The target was a thioredoxin-like fold domain-containing protein.

Target sequence: MKFKVEERIIAPKEVIVGDPDAKVLIVEYGDYESSETAKTHDVVRQLLETYKGKIKYNFRHFPLTKIHQRSFKAAEAAIGAAQEGKFWEMHEILLQHQRTLGTISLKGYARDAGVNSKHFLDDLMNSKYGWYVREDQMEGADAGVTGPALFINGERFEGKPTLQNLSASITQALKSRKKVSQRA

Starting minibinder: MSLIENYFRSKLARMARKAFEAAGLDDKARRFVRRISNARSAAELYRVGDSFFEIAFPLVQARH

In silico complex, binder last:
Amino acid sequence: MKFKVEERIIAPKEVIVGDPDAKVLIVEYGDYESSETAKTHDVVRQLLETYKGKIKYNFRHFPLTKIHQRSFKAAEAAIGAAQEGKFWEMHEILLQHQRTLGTISLKGYARDAGVNSKHFLDDLMNSKYGWYVREDQMEGADAGVTGPALFINGERFEGKPTLQNLSASITQALKSRKKVSQRA
Amino acid sequence: MSLIENYFRSKLARMARKAFEAAGLDDKARRFVRRISNARSAAELYRVGDSFFEIAFPLVQARH
């Protein structure tokens, strides 16, 4: 008996946190070795709770590989965790350990996040997910990203990503979503 | 060839055309598209991809 067993990879752009049906999408380009990404995560966590049911969030990888030596592998590890639905758990652990992102540590973090794959370390060492990180980097660069950045419904967020500032932008986007939804 | 390799081959070719043609480097775009098409293994395709990103990523960043 012959059949083709094909492994499908869940790309970073497919990983939605929050309500997948929400009409306000926050896209973040981030770097696991950037303090800005960790600070933004604290705000995003609060936003997902405050706007529960009204927003969704997508993290895209933009490791600053010229200045950060471990961020690319950390990004690959997060993609690996996402294959088992553990992106958010892994994402938080990585940002809590920004100075300890060596490959052996990444295996331990994946286990702590609930990743069960016996091939996680091998996949990481073989760069199974590296192409998806590079795709995110290129798409970010095409959008003018040079470091950590946020987009709300496709519009670049400008200014400091504080709870107040992002809440104001989300509130405005929710008003626009309501008008579009009524016409559709 | 695996789904990952087919997906990457297709995506890499599109990225190479977009990045190099936007920079006026159409010959380089054609060269990379041919190298992508001719890669016979995952290892070869990874090496072509690495070469592409080393050249193209700074060019795309420089446009901004």
């Amino acid at each position: 008996m012959k059949f083709k067993v094909e492994e499908r990879i869940i790309a970073p752009k497919e990983v939605i946190v929050g309500d997948p049906d929400a009409k306000v999408l926050i896209v973040e380009y981030g770097d696991y070795e950037s303090s800005e990404t960790a600070k933004t995560h604290d705000v995003v966590r609060q936003l997902l709770e405050t706007y529960k049911g009204k927003i969704k969030y997508n993290f895209r990888h933009f490791p600053l590989t010229k200045i950060h030596q471990r961020s690319f592998k950390a990004a690959e590890a997060a993609i690996g965790a996402a294959q088992e639905g553990k992106f958010w758990e892994m994402h938080e652990i990585l940002l809590q350990h920004q100075r300890t992102l060596g490959t052996i540590s990444l295996k331990g973090y994946a286990r702590d996040a609930g990743v069960n794959s016996k091939h996680f370390l091998d996949d990481l060492m073989n760069s199974k997910y590296g192409w998806y990180v590079r795709e995110d980097q290129m798409e970010g660069a095409d959008a003018g990203v040079t470091g950590p950045a946020l987009f709300i419904n496709g519009e670049r967020f400008e200014g400091k990503p504080t709870l107040q500032n992002l809440s104001a932008s989300i509130t405005q986007a929710l008003k626009s979503r309501k008008k579009v939804s009524q016409r559709a | 060839m695996s789904l990952i390799e087919n997906y990457f081959r297709s995506k890499l070719a599109r990225m190479a055309r977009k990045a190099f043609e936007a920079a006026g480097l159409d010959d380089k775009a054609r060269r990379f598209v041919r190298r992508i098409s001719n890669a016979r293994s995952a290892a070869e395709l990874y090496r072509v991809g690495d070469s592409f990103f080393e050249i193209a990523f700074p060019l795309v960043q420089a446009r901004h």

Nothing was measured in a lab: every structure was predicted, and each effect was judged from a computed score for the interface.

## Candidate 1: K18R

K18R left predicted binding essentially unchanged. In the binder's first helix, K18 formed a salt bridge with target D142, and arginine made the same pairing, so either positive side chain seemed adequate. Binder M15 also gained a contact with target E135. The starting design remained the reference.

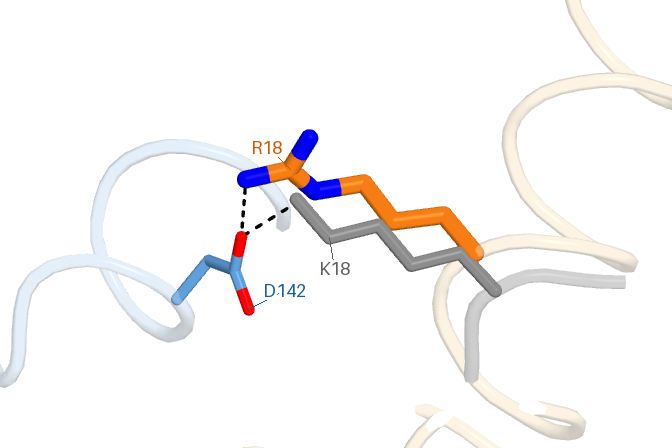
K18R beside target D142, with the old side chain in gray, the new one in orange and the target in blue. Here and below, any dashes link polar atoms that lie close in one sampled model; the discussion ignores those that don't recur across predictions.

## Candidate 2: K11N

With K11N, predicted binding improved. The lysine, also in helix 1, had lain against target E135 and formed a salt bridge with it, but sat close to the positive target K13. Asparagine only grazed E135, and binder V60 lost contact with target M138. A shorter, neutral side chain may have relieved enough repulsion or crowding to outweigh the lost bridge. This became the reference.

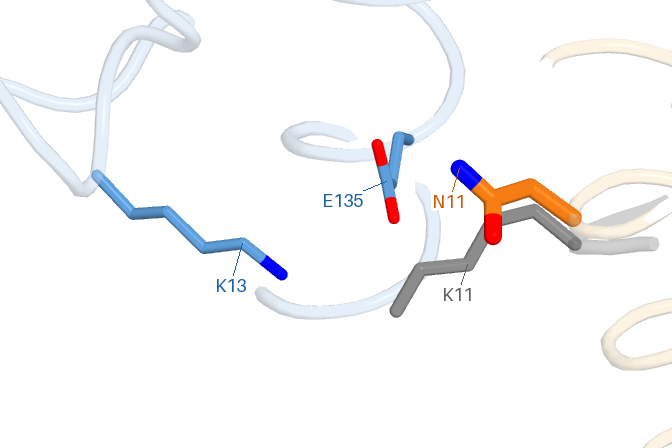
K11N with target K13 and E135.

## Candidate 3: I4L and F53H

Together, I4L and F53H greatly reduced predicted binding. In helix 1, L4 kept the isoleucine's contact with target I9 and added target F3 and Y132. In helix 3, F53 had rested against target R134, Q137 and M138; histidine still met R134 and M138 and hydrogen-bonded to Q137. A more polar ring may have suited the methionine's surroundings poorly, but neither edit was tested alone. Both were dropped.

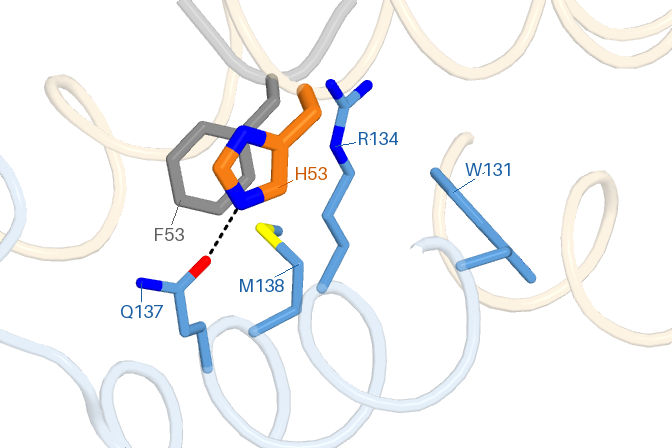
F53H among target W131, R134, Q137 and M138.

## Candidate 4: N6E and F8H

The pair N6E and F8H was superior by the score. Binder position 6 had no steady target contact before or after. Nearby in helix 1, F8 had leaned on target W131, whereas H8 touched both W131 and Y132 and hydrogen-bonded to target E135. Binder N11 also settled against E135.

Histidine offers a flat ring with polar nitrogens, a plausible match for aromatic residues bordering a carboxylate, although a contribution from N6E could not be excluded. Both edits entered the reference.

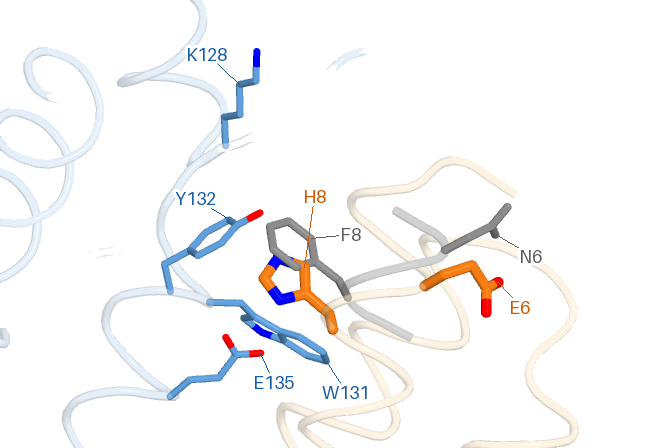
F8H and N6E, shown with target K128, W131, Y132 and E135.

## Candidate 5: N11R

N11R sharply reduced predicted binding. In the reference, N11 lay against target E135 and hydrogen-bonded to it. Arginine formed salt bridges with target E135 and E139, but put positive charge back near target K13, and binder H8 lost its hydrogen bond to E135. The new bridges apparently could not make up for the disturbed local fit, and N11 stayed.

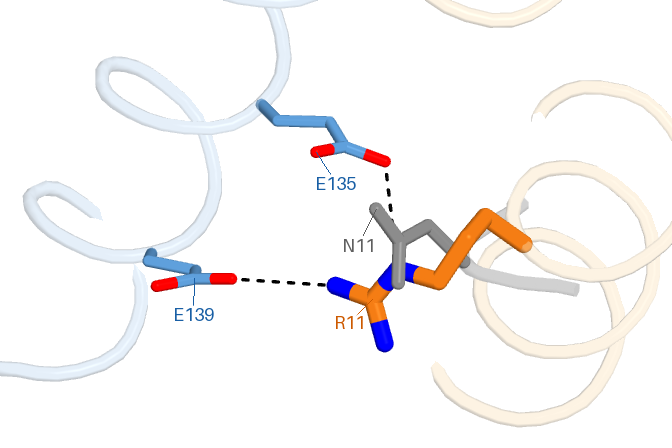
N11R with target E135 and E139.

## Candidate 6: N11R and H64N

Combining N11R with H64N gave a design far inferior by the score. R11 again bridged to target E135 and E139 while approaching target K13. At the binder's C-terminus, N64 hydrogen-bonded to the backbone of target A141, where histidine had used that of D142, and it kept the contact with target G144. Binder K18 stopped packing against D142. Since N11R alone had caused a large loss, this said little about H64N. Neither was kept.

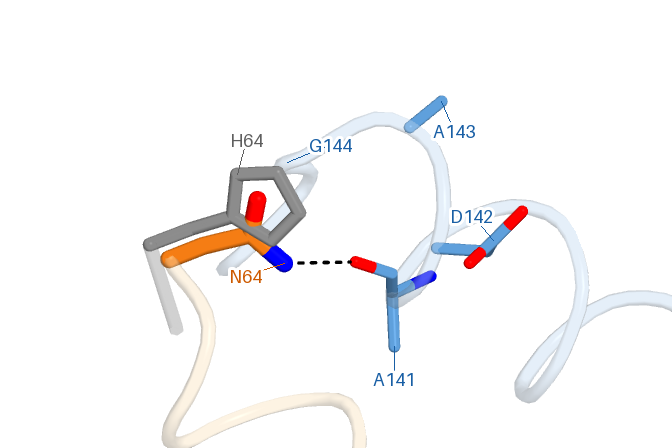
H64N alongside target A141, D142, A143 and G144.

## Candidate 7: N11R and Y46R

Predicted binding was reduced by N11R plus Y46R. R11 replaced the asparagine's contacts with target E135 by a salt bridge. In helix 3, Y46 had lain against target W131, while R46 instead hydrogen-bonded to the backbone of target N126. The binder also lost the H8 hydrogen bond to target E135, and the packing of Y7 and K18 against target Y132 and D142, respectively. The part played by Y46R was unclear, and the reference stood.

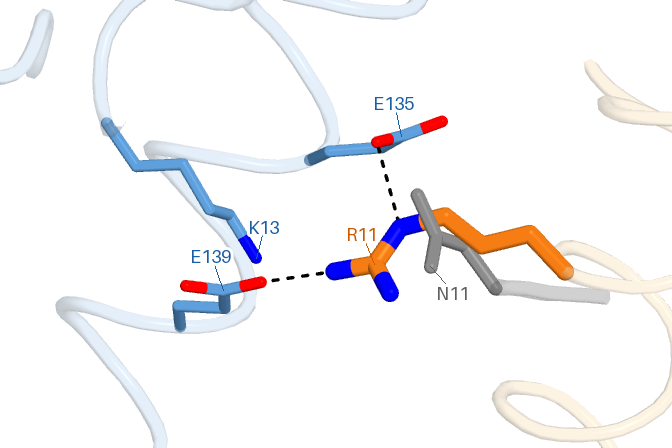
The N11R edit near target K13, E135 and E139.

## Candidate 8: N11R and S51R

N11R with S51R left predicted binding much reduced. Binder position 51, in helix 3, made no lasting target contact as either residue. R11 again traded a hydrogen bond and close packing for a salt bridge to target E135, while binder Y7 and K18 lost their packing against target Y132 and D142. N11R could have accounted for the loss by itself. Both edits were discarded.

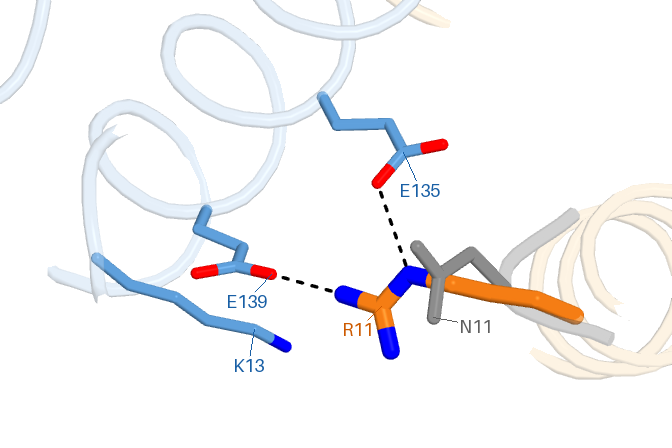
N11R, with target K13, E135 and E139 drawn.

## Candidate 9: A16I

A16I proved far inferior by the score. Neither residue at this helix 1 position steadily touched the target, yet binder H8 lost its hydrogen bond to target E135, and binder N11 and K18 lost packing against target E135 and D142. The effect was probably indirect: bulky, beta-branched isoleucine may have disturbed the helix or its fit within the binder. Alanine was retained.

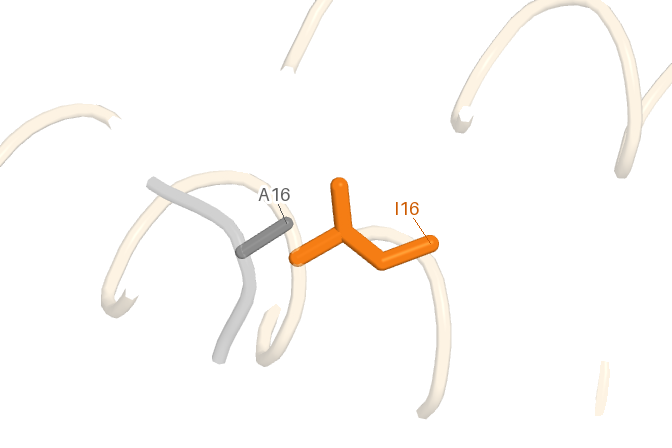
A16I, with no target residue close enough to draw.

## Candidate 10: H8K and S51R

Making H8K and S51R together strongly reduced predicted binding. K8 still touched target W131 and Y132 but lacked the histidine's hydrogen bond to target E135, and binder N11 no longer nestled against that glutamate. R51 again found no steady partner on the target. The contacts pointed toward position 8, though S51R was never tested alone. The reference did not change.

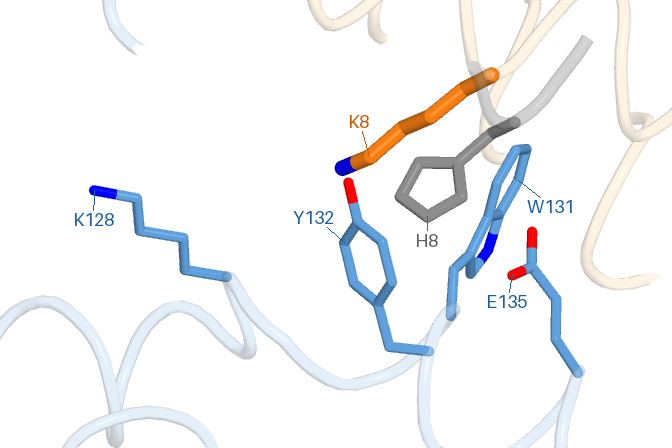
H8K among target K128, W131, Y132 and E135.

## Candidate 11: L45V

L45V reduced predicted binding. Both leucine and valine at this helix 3 position touched target W131, so the contacts did not explain the difference. Valine is shorter and less favorable in a helix, and either property might have mattered. Leucine stayed.

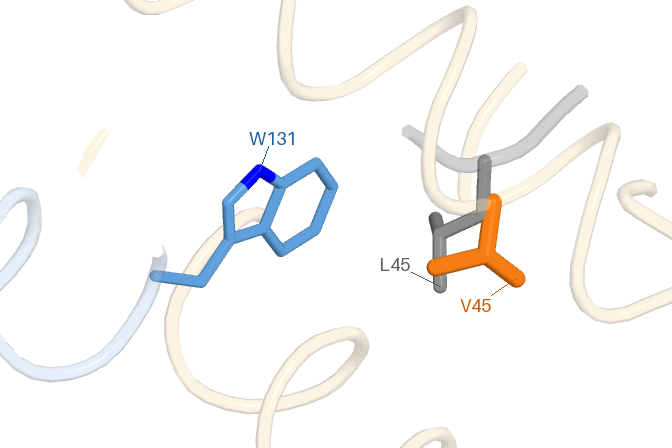
L45V next to target W131.

## Candidate 12: K18R and H64N

K18R and H64N together improved predicted binding. R18 preserved the lysine's packing and salt bridge with target D142. N64 moved the terminal hydrogen bond from the backbone of target D142 to that of A141, stayed against target G144 and also reached target T146.

The small amide may have fitted better where this target helix gives way to a loop. K18R had been neutral earlier, but in a different background, so the gain could only be assigned to the pair. Both were carried into the reference.

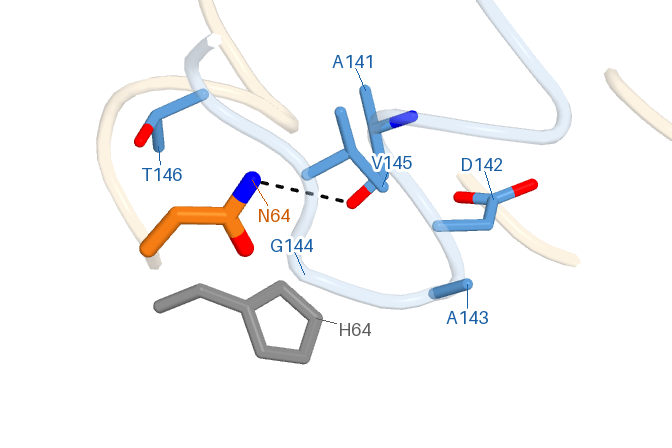
H64N beside the target stretch from A141 to T146.

## Candidate 13: N11R

On the updated reference, N11R was far inferior by the score. Arginine touched target E135 and formed a salt bridge with it, but again lay near target K13. The binder lost the H8 hydrogen bond to E135, the R14 salt bridge to target E139 and the M15 contact with target M138, although its V60 regained M138. One attractive charge pair seemed to come at the neighbors' expense, and the edit was rejected.

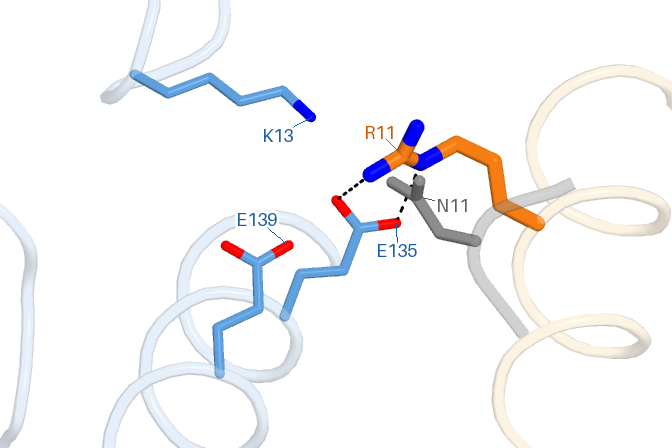
N11R in the vicinity of target K13, E135 and E139.

## Candidate 14: Y46N

Predicted binding was greatly reduced with Y46N. The tyrosine had rested against target W131, whereas asparagine made no steady target contact. Binder D50 and F53 also lost their hold on W131, and binder H8 its hydrogen bond to target E135, while F53 picked up target Q137. The large ring likely helped organize the binder around the tryptophan. Y46 was kept.

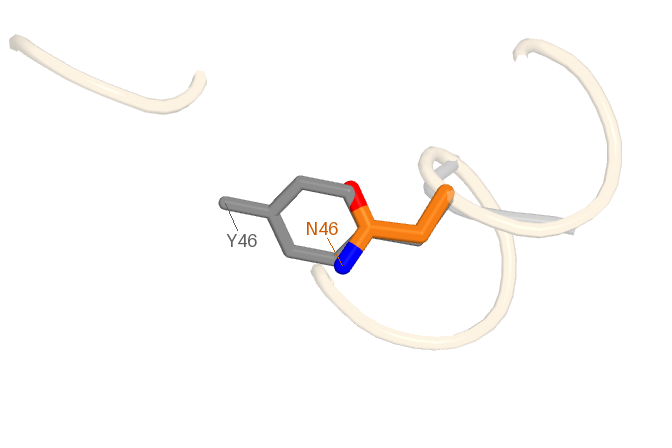
Y46N, with the old binder laid onto the new pose and no target residue near enough to draw.

## Candidate 15: A16I

A16I, now alongside R18 and N64, heavily reduced predicted binding. Position 16 still had no steady target contact, but binder I4 came away from target E7, and binder N11 and F53 lost packing against target E135. A large loss in both backgrounds supported the idea that the binder's own fold needed a small residue here. The reference stood.

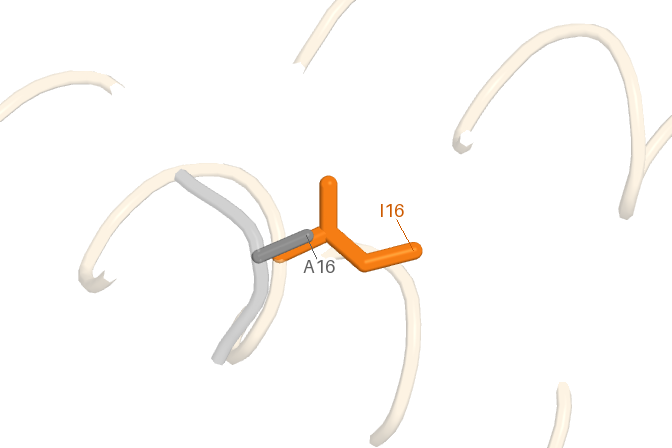
A16I in close-up, without any target residue in drawing range.

## Candidate 16: N11H

N11H came out far inferior by the score. Like asparagine, histidine lay against target E135 and hydrogen-bonded to it. However, binder H8 and D50 lost their hydrogen bonds to target E135 and W131, and binder R14 lost its bridge to target E139, while binder V60 gained target M138. Histidine is usually mostly neutral, so repulsion alone seemed an incomplete account of position 11. Size fitted better, since lysine, arginine and histidine are all larger than asparagine. N11 was retained.

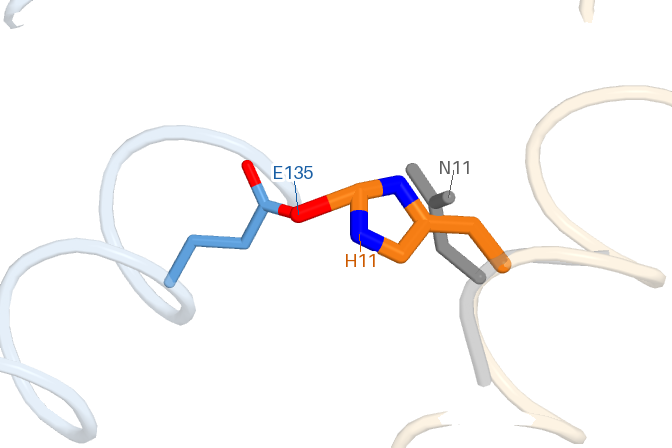
N11H beside target E135, with the old binder overlaid on the new pose.

## The best design and what the predictions favored

Candidate 12 was the best overall. It carried N6E, F8H, K11N, K18R and H64N, and its predicted binding was greatly improved over the start, with a confidently modelled interface.

Final sequence: MSLIEEYHRSNLARMARRAFEAAGLDDKARRFVRRISNARSAAELYRVGDSFFEIAFPLVQARN

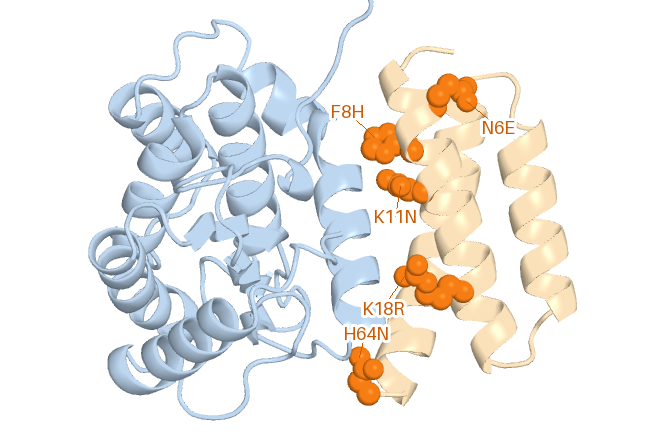
The whole final complex, with the target in pale blue, the binder in pale orange and side chains that differ from the start as orange spheres.

The predictions favored large nonpolar and aromatic side chains around target W131 and M138. Binder L12, Y46 and F53 met the tryptophan, while binder M15, F52, F53 and F57 gathered around the methionine. Y46 had the clearest support from a single edit, and leucine was preferred to valine at binder position 45.

At target E135, they favored compact hydrogen-bonding partners: asparagine at binder position 11 and, less certainly, histidine at 8. Positive charge was accommodated at binder positions 14 and 18, opposite target E139 and D142. Asparagine at 64, favored together with R18, met the target backbone at A141.

The things to avoid, by these predictions, were a larger or positive residue at binder position 11 near target K13, loss of the ring at binder position 46, and beta-branched bulk at binder position 16, even though it made no steady contact with the target.